# Shaping a nanobody against an alpha/beta fold hydrolase

A phenylalanine on a helix of the target offers its aromatic ring to an approaching nanobody. The target is an alpha/beta fold hydrolase from Bacillota, possibly a single domain of it. Every structure and outcome here is computed, and none has been tested experimentally.

Target sequence: MTVVYEEGLGKEWEARAEYWKNPILELREQYKSAFAKDTVIGQYTFGTEEDAVSPDGYSLDLYYASVIPDYEEKQSDLIFDYQNNVKLYPMFQQYLRDNQPKILAIWGKNDPSFIWKGAEAFAKDVPDAKIVQVNSGHFALENCCQTIAENILAYFE

Starting nanobody: QVKLEESGGGSVQAGGSLRLSCAASGHTFGTLIMGWFRQVPGKEREGVARILPPLGYTWYADSVRDRFTISQDNAKNTVYLQMNSLKLEDTAIYYCTLKKLPSPNSYSIERVWGQGTQVTVSS

Predicted complex (target, then binder):
């Protein structure tokens, strides 16, 4: 799921932005705990009904979090690099305004990380964007696949 | 084993505020979803707010969104529910809960409930 608007960044991104501004080891160590392998199931299931996500949906990520050397360090590097994606948001938005692409944004209403406001924000630059809410957290395909597929087929003919 | 104790309940006039606290005692683990449910007598228990502290994730029921705030004291294994702009319909017994998620070292799901604390909102 691609966020292109800063208002789509949930509360935990405030702490990450502080780390981007002041990338000292102390803050990095603080935020590394968010990438502990024990958080993987929580990432997939938060914002959904308790049994809505099959273990098949997260087992591969859980395995890689368990066996990849320096997994937490690698994830921390990716989060640090994400500030460069945020710097590109204005360029992405200008592309949207200039080109008016056909957009279908399907979004988990309970996504705590990339929040619903970011989906709604597409309409600012593409008034004809179709914006659809599903009852899900961050990994909407894991429990809303049928609804998402129906919307894609209906929208793109 | 984990025990949860709620505090901060009581009576308040509509439009007022209360802050609930839930202290976890015993051993707690990093993969925890903590939260608050409430129950009006004769009705089913409903979720109010949840937090997954390592990720900073929060969730709120639509009926309380923007009025209630869940937070955690990272050092003290305590979760707070700040309840602002209280309405008559917020009157309920509020239960703190903790759910331990499966992990590579433990595949069991464990859920713990507090004893409940009464919140009464009057006009």
């Amino acid at each position: 799921m691609t966020v292109v608007y800063e208002e789509g960044l949930g509360k935990e991104w405030e702490a990450r932005a502080e780390y981007w501004k002041n990338p000292i080891l102390e803050l990095r160590e603080q935020y590394k705990s968010a990438f502990a392998k024990d958080t993987v199931i929580g990432q997939y299931t938060f914002g959904t009904e308790e049994d809505a996500v099959s273990p098949d949906g997260y087992s591969l990520d859980l395995y890689y979090a368990s066996v990849i050397p320096d997994y937490e360090e690698k994830q921390s590097d990716l989060i640090f690099d994400y500030q460069n994606n945020v710097k590109l948001y204005p360029m992405f938005q200008q592309y949207l305004r200039d080109n008016q692409p056909k957009i279908l944004a399907i979004w988990g209403k309970n996504d705590p990380s990339f929040i619903w406001k970011g989906a709604e924000a597409f309409a600012k630059d593409v008034p004809d964007a179709k914006i659809v809410q599903v009852n899900s957290g961050h990994f909407a395909l894991e429990n809303c696949c049928q609804t998402i597929a129906e919307n894609i087929l209906a929208y793109f003919e | 084993q984990v025990k949860l104790e709620e505090s901060g309940g009581g009576s308040v006039q509509a439009g007022g505020s209360l802050r609930l606290s839930c202290a976890a005692s015993g051993h707690t683990f990093g993969t925890l979803i903590m939260g608050w449910f409430r129950q009006v007598p004769g009705k089913e228990r409903e979720g109010v707010a949840r937090i997954l502290p390592p990720l900073g994730y929060t969730w709120y029921a639509d009926s309380v969104r923007d009025r209630f705030t869940i937070s955690q004291d990272n050092a003290k294994n305590t979760v707070y529910l700040q309840m602002n702009s209280l309405k008559l319909e917020d009157t309920a017994i509020y239960y703190c809960t903790l759910k331990k998620l499966p992990s590579p070292n433990s595949y069991s799901i464990e859920r713990v409930w507090g004893q409940g604390t009464q919140v009464t909102v009057s006009s």

Numbering is sequential along each chain, without an antibody numbering scheme. The phenylalanine is the target's Phe46, initially surrounded by the binder's Ile33 from CDR1 and Arg50, Leu52, Tyr57 and Trp59 from CDR2. All mutations are in the binder, and each trial modifies the running best.

## Trial 1

Does predicted binding survive tyrosine 57 to tryptophan and tyrosine 107 to tryptophan intact?

Prediction: Yes, and it improves.

Trp57 keeps the tyrosine's contacts with target Glu12, Phe46, Pro112 and Ser113, reaches Gln43 and His138, and hydrogen-bonds to Glu12. Position 107, in CDR3, has no steady contact either way, so the larger ring at 57 is the likelier cause. Both mutations carry forward.

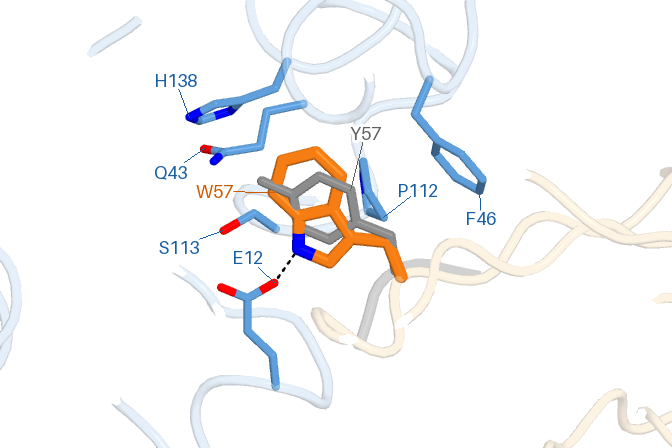
Tyrosine 57 to tryptophan near Glu12, Phe46 and Pro112, with the old side chain gray, the new one orange and target residues blue. Only one of the repeated predictions is pictured each time, with dashes for its possible hydrogen bonds; the description keeps to bonds found in a majority of the models.

## Trial 2

Do isoleucine 33 to tryptophan, proline 54 to alanine and lysine 99 to leucine leave predicted affinity intact?

Prediction: It actually increases.

Trp33 stays against target Phe46 and adds a hydrogen bond to Thr45. Ala54, like the proline, touches target Thr39. In CDR3, Leu99 still meets target Glu50 but gives up a salt bridge, which appears dispensable. Credit cannot be divided, and all three carry forward.

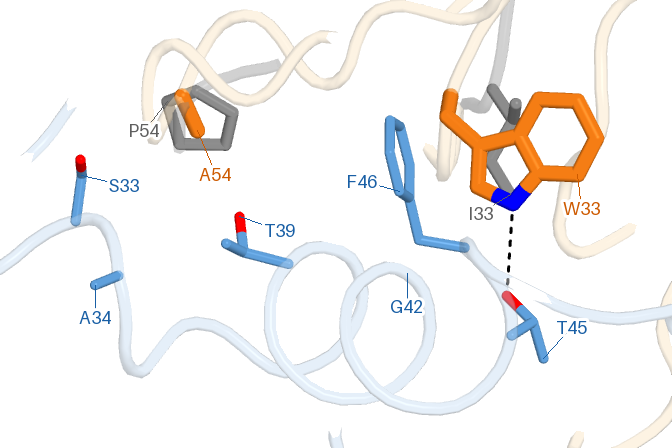
Isoleucine 33 to tryptophan and proline 54 to alanine, with target Thr39, Thr45 and Phe46.

## Trial 3

Is predicted binding preserved, improved or reduced following tryptophan 33 to isoleucine and tryptophan 107 to tyrosine?

Prediction: Preserved.

Ile33 loses the bond to target Thr45 but rests against Gly42 and Phe46. Trp107 has by now settled against target Lys37, Tyr58, Ser59 and Leu62, and tyrosine reaches the same residues. Neither tryptophan seems essential, unless the mutations offset each other. The running best stays.

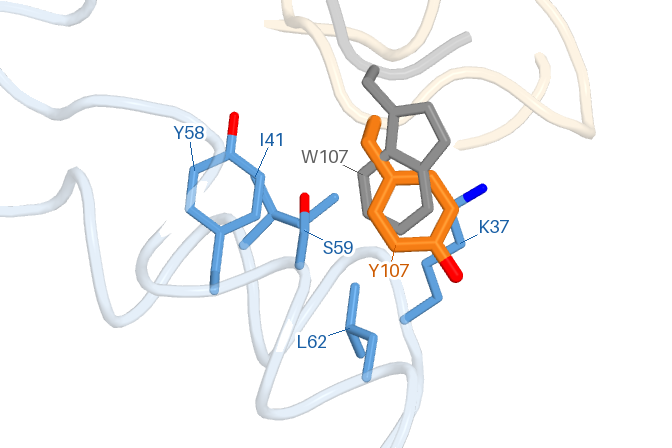
Tryptophan 107 to tyrosine, with target Lys37, Tyr58, Ser59 and Leu62.

## Trial 4

What is the net effect on predicted binding of isoleucine 51 to valine and leucine 52 to valine?

Prediction: A large net loss.

The variant cannot be placed reliably. Ile51 only grazes target Phe46, whereas Leu52 covers Gly42, Gln43 and Phe46. Glycine leaves room on a helix surface that leucine can fill, and valine may be too short. Both mutations are dropped.

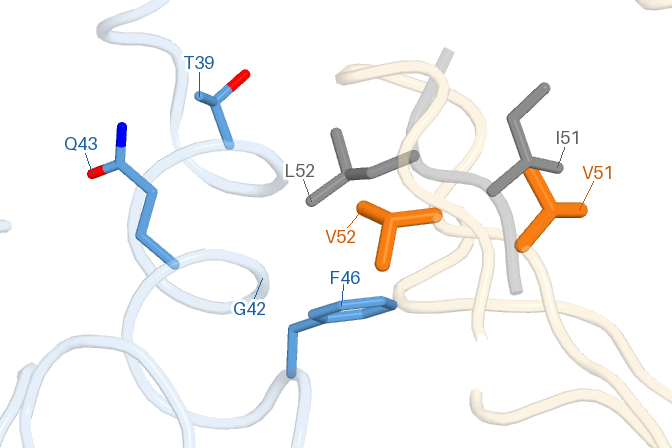
Leucine 52 to valine and isoleucine 51 to valine, with target Gly42, Gln43 and Phe46.

## Trial 5

Where do arginine 50 to phenylalanine and isoleucine 51 to valine put the design: predicted stronger binder, weaker binder or no change?

Prediction: Much weaker binder.

No dependable pose emerges. Arg50 lies against target Phe46 and hydrogen-bonds to the backbone of Phe46 and Thr48, bonds a phenyl ring cannot make. However, Val51 is shared with the previous trial and could contribute to both losses. Neither mutation stays.

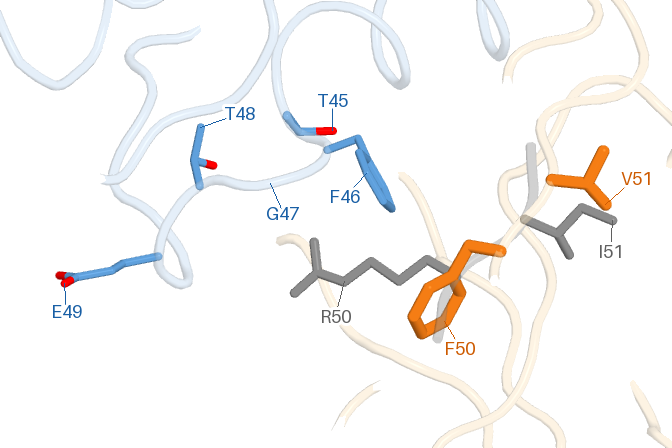
Arginine 50 to phenylalanine and isoleucine 51 to valine, with target Phe46 and Thr48.

## Trial 6

Does modelled binding survive tryptophan 33 to tyrosine and threonine 58 to valine intact?

Prediction: No, it weakens sharply.

The placement becomes uncertain. Trp33 touches target Phe46 and bonds to Thr45, while Thr58 only brushes Phe46 and Pro112. Isoleucine manages without the Thr45 bond, so tyrosine's shape or hydroxyl may be the difficulty, or Val58 may disturb CDR2. Both are discarded.

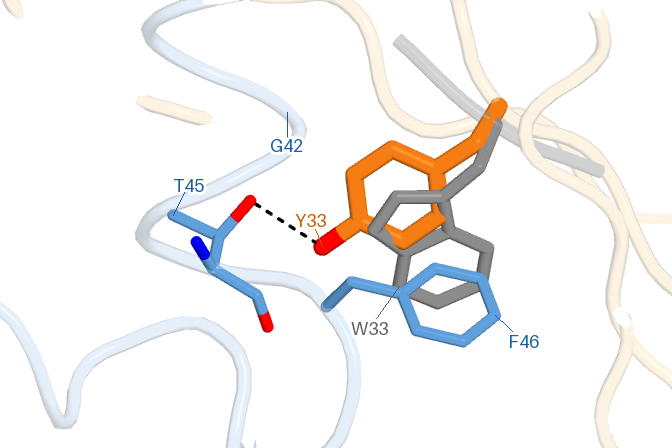
Tryptophan 33 to tyrosine, with target Gly42, Thr45 and Phe46.

## Trial 7

Do leucine 55 to phenylalanine, proline 104 to leucine and serine 106 to glycine leave predicted affinity intact?

Prediction: No, it drops steeply.

No credible pose results. Leu55 fits against target Ala34, Thr39 and Gln43, where a ring may be too bulky. Pro104 and Ser106 both bond through their backbones to target Lys37, and losing proline while adding glycine could loosen CDR3. The running best stands.

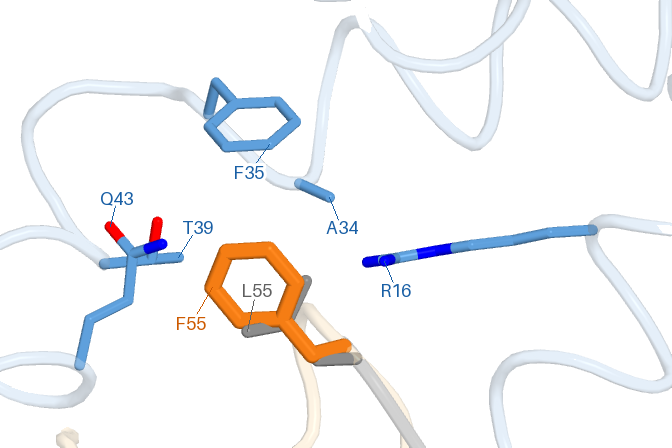
Leucine 55 to phenylalanine, with target Ala34, Thr39 and Gln43.

## Trial 8

Is computed binding preserved, improved or reduced following leucine 32 to asparagine and proline 102 to lysine?

Prediction: Improved.

Asn32 keeps leucine's contact with target Asp38 but leaves Ile41, and position 102 has no steady contact before or after. The binder's Thr31 now touches target Ala36 and hydrogen-bonds through its backbone to Thr39. This reseating of CDR1 may outweigh the bonds lost to target Thr45, Thr48 and, from the binder's Ser106, Lys37. Both mutations carry forward.

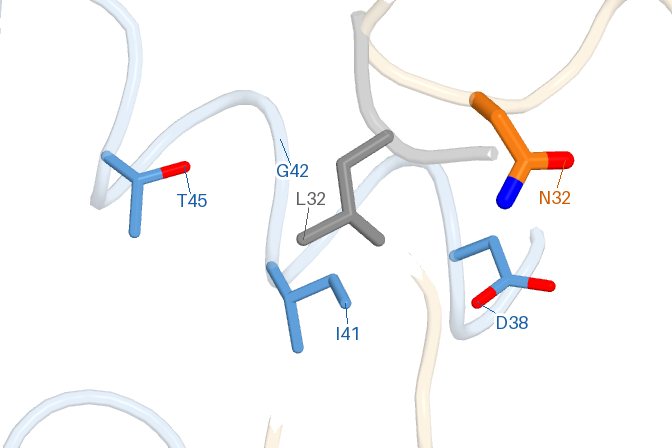
Leucine 32 to asparagine, with target Asp38 and Ile41.

## Trial 9

What is the net effect on predicted binding of leucine 52 to tyrosine, serine 106 to lysine and arginine 111 to lysine?

Prediction: A net loss.

Tyr52 adds hydrogen bonds to target Gln43 and the Thr39 backbone. Lys111 preserves the salt bridge with target Glu50, and Lys106 loses serine's faint touch on Leu62. Although the binder's Asn32 gains bonds, Thr31 loses its hold on target Ala36 and Thr39, perhaps displaced by the tyrosine. None is kept.

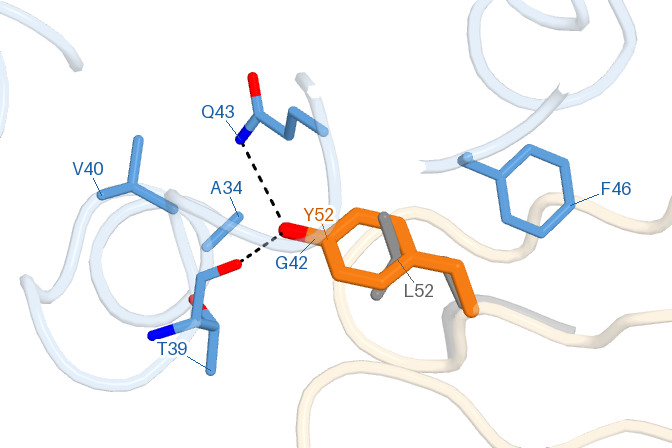
Leucine 52 to tyrosine, with target Thr39, Gly42, Gln43 and Phe46.

## Trial 10

Do tryptophan 33 to tyrosine and tryptophan 57 to lysine give a predicted stronger binder, a weaker binder or no change?

Prediction: Much weaker binder.

The variant has no trustworthy placement. Both tryptophans flank target Phe46. Lysine might pair with target Glu12, but lacks the flat face Trp57 lays against Phe46 and Pro112. Tyr33 also appears in the loss in trial 6, so either mutation could be responsible. Both are dropped.

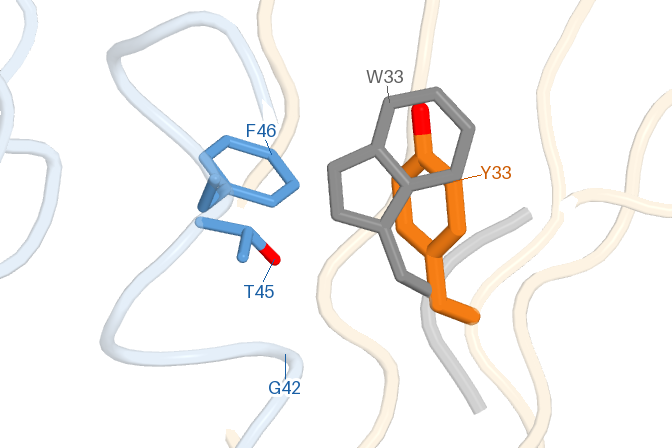
Tryptophan 33 to tyrosine, with the variant laid onto the earlier pose beside target Gly42, Thr45 and Phe46.

## Trial 11

Does predicted binding survive arginine 50 to glycine, lysine 100 to valine and tryptophan 107 to asparagine intact?

Prediction: No, it weakens greatly.

Gly50 scarcely reaches target Phe46 and loses arginine's bond to its backbone. Val100 gives up light contacts with target Asp38 and Ile41, while Asn107 gains hydrogen bonds to Lys37 and Ser59. The pose shifts, bringing the binder's Glu44 near the like-charged target Glu49. Removing Arg50 plausibly loosens the central anchor. Nothing carries forward.

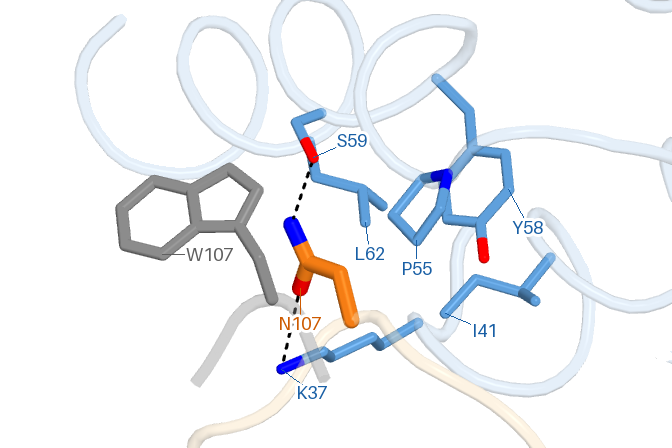
Tryptophan 107 to asparagine, with target Lys37, Tyr58, Ser59 and Leu62.

## Trial 12

Do leucine 52 to phenylalanine, alanine 54 to tyrosine and proline 104 to tyrosine leave expected affinity intact?

Prediction: No, it falls a long way.

Phe52 touches the same target residues as leucine. Tyr54 trades target Thr39 for Ala34, and Tyr104 touches Lys37 without proline's backbone bond. The binder's Leu55 leaves target Thr39 too. Crowding is possible, but with bonds gained elsewhere, the contacts do not explain so large a loss. All three are discarded.

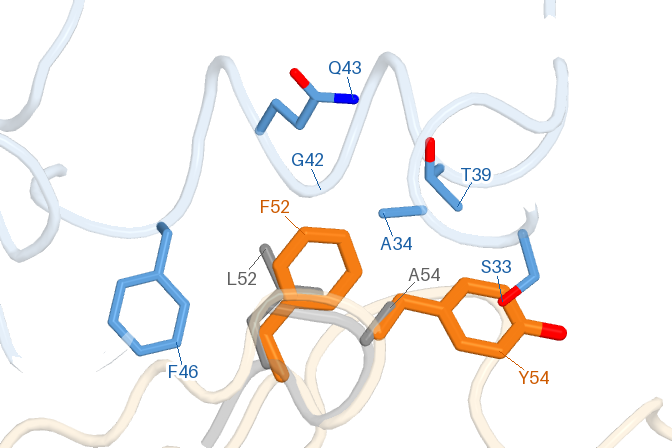
Leucine 52 to phenylalanine and alanine 54 to tyrosine, with target Ala34, Thr39 and Phe46.

## Trial 13

Is predicted binding preserved, improved or reduced following tryptophan 107 to glutamine and isoleucine 109 to methionine?

Prediction: Greatly reduced.

Gln107 hydrogen-bonds to target Ser59 but loses the backbone bond to Tyr58. Met109 keeps target Ile41 and also leaves Tyr58. The binder's Arg50 and Leu101 lose their bonds to target Phe46 and Asp38, suggesting that a ring at 107 and a branched side chain at 109 help brace the wider interface. The running best remains.

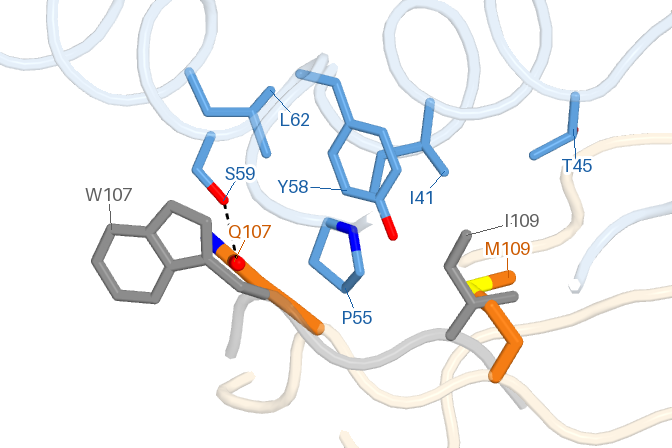
Tryptophan 107 to glutamine and isoleucine 109 to methionine, with target Ile41, Tyr58 and Ser59.

## Trial 14

What is the net effect on modelled binding of leucine 52 to tyrosine, leucine 99 to valine and leucine 101 to isoleucine?

Prediction: A large net loss.

No convincing pose forms. Leu99 meets target Glu50, and Leu101 sits among Lys37, Ile41 and Leu62. Their replacements branch closer to the backbone and may reshape CDR3. Tyr52 allows a pose in trial 9, so it is probably not the whole cause. None is retained.

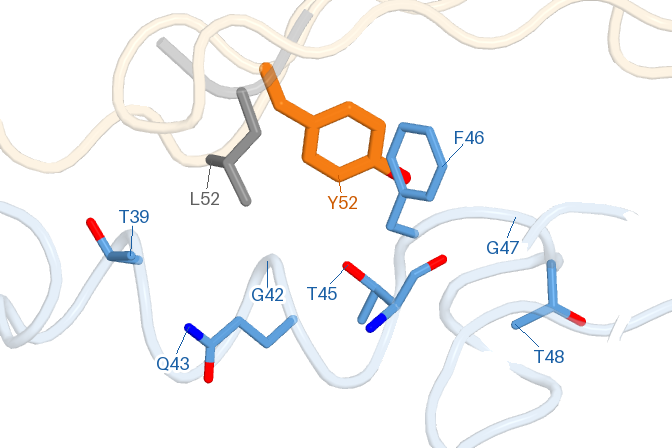
Leucine 52 to tyrosine, with target Thr39, Gly42, Gln43 and Phe46.

## Trial 15

Which bin fits alanine 54 to serine with leucine 55 to glutamate: predicted stronger binder, weaker binder or no change?

Prediction: Much weaker binder.

The docking becomes unreliable. Ala54 and Leu55 together cover target Ser33, Ala34, Thr39 and Gln43, all uncharged. Covering that patch with a hydroxyl and a carboxylate probably costs more in lost hydration than it returns. Both mutations are dropped.

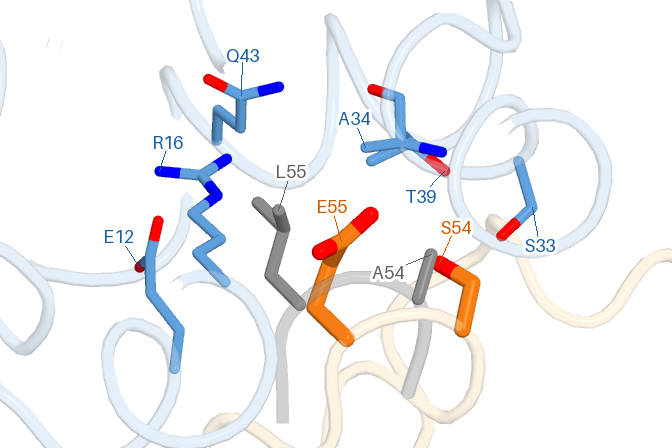
Leucine 55 to glutamate and alanine 54 to serine, with the variant laid onto the earlier pose beside target Ser33, Ala34, Thr39 and Gln43.

## Trial 16

Does computed binding survive tryptophan 57 to asparagine, tryptophan 59 to valine and leucine 101 to isoleucine intact?

Prediction: No, it weakens severely.

The variant cannot be positioned with confidence. Trp57 and Trp59 span target Phe46 and the loop holding Asn110, Pro112 and Ser113. Smaller side chains probably leave this surface uncovered, though Ile101 may contribute. The running best is unchanged.

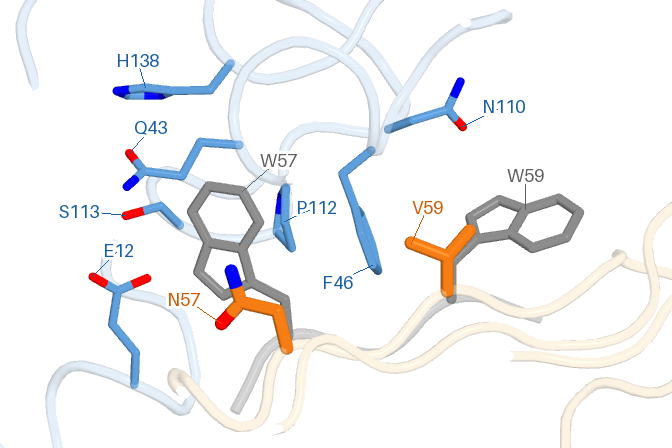
Tryptophan 57 to asparagine and tryptophan 59 to valine, with the variant laid onto the earlier pose beside target Phe46, Asn110 and Pro112.

## Trial 17

Do asparagine 32 to arginine, arginine 50 to lysine and leucine 55 to glycine leave predicted affinity intact?

Prediction: No, it drops heavily.

No reliable pose appears. Arg32 could in principle pair with target Asp38, which asparagine touches. However, Lys50 lacks the flat, bond-donating group arginine brings to target Phe46, and Gly55 has no side chain to cover Ala34 and Gln43. Any of the three may matter, and none stays.

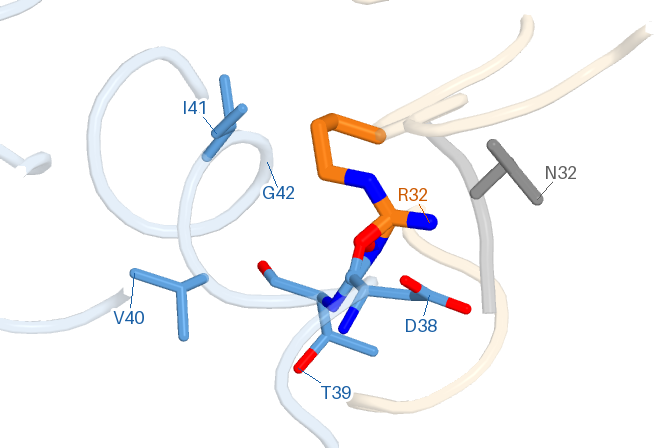
Asparagine 32 to arginine, with target Asp38, Thr39 and Ile41.

## Trial 18

Is modelled binding preserved, improved or reduced following lysine 100 to arginine and leucine 101 to isoleucine?

Prediction: Reduced.

Arg100 stays peripheral, brushing target Asp38. Ile101 keeps the backbone bond to Asp38 but no longer reaches target Leu62, and the binder's Trp107 loses its bond to Tyr58. Leucine's shape may suit this spot better. The pose survives, so Ile101 alone is unlikely to explain trials 14 and 16. Both mutations are dropped.

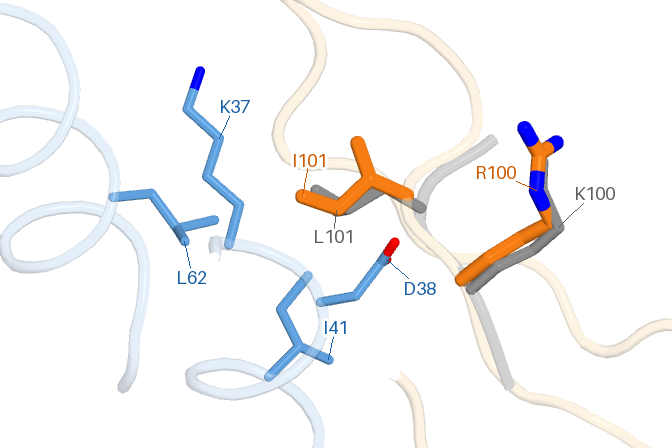
Leucine 101 to isoleucine and lysine 100 to arginine, with target Lys37, Asp38, Ile41 and Leu62.

## The resulting design

The overall best comes from trial 8 and carries Asn32, Trp33, Ala54, Trp57, Leu99, Lys102 and Trp107. It is predicted to bind far better than the start, with moderate confidence in the interface.

Final nanobody: QVKLEESGGGSVQAGGSLRLSCAASGHTFGTNWMGWFRQVPGKEREGVARILPALGWTWYADSVRDRFTISQDNAKNTVYLQMNSLKLEDTAIYYCTLLKLKSPNSWSIERVWGQGTQVTVSS

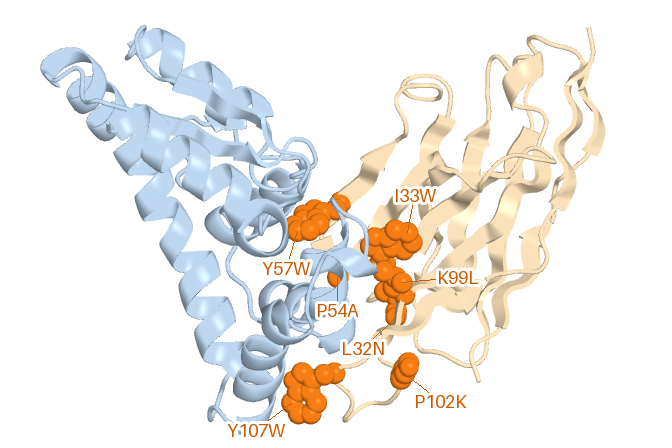
The final complex, with the target pale blue, the binder pale orange and side chains that differ from the start as orange spheres.

## What this target wants

Because the mutations come in groups, preferences at single positions are inferences. The predictions favor enclosing target Phe46 with arginine at binder position 50, leucine at 52, tryptophans at 57 and 59, and tryptophan or isoleucine at 33. Beside these, they favor alanine at 54, leucine at 55, and a CDR1 seated so that the Thr31 backbone bonds to target Thr39, as seen with Asn32 and Lys102.

In CDR3, they favor leucine at 101 and isoleucine at 109 against target Ile41, proline at 104 by Lys37, and an aromatic ring at 107 near Tyr58 and Ser59. Target Glu50 is met by the binder's Leu99 and a salt bridge from Arg111.

The predictions disfavor variants that replace Arg50, resize Leu52 or Leu55, put charge at 55 or tyrosine at 33, or trade the rings at 57, 59 and 107 for smaller side chains. Here, extra hydrogen bonds often fail to make up for a poorer fit.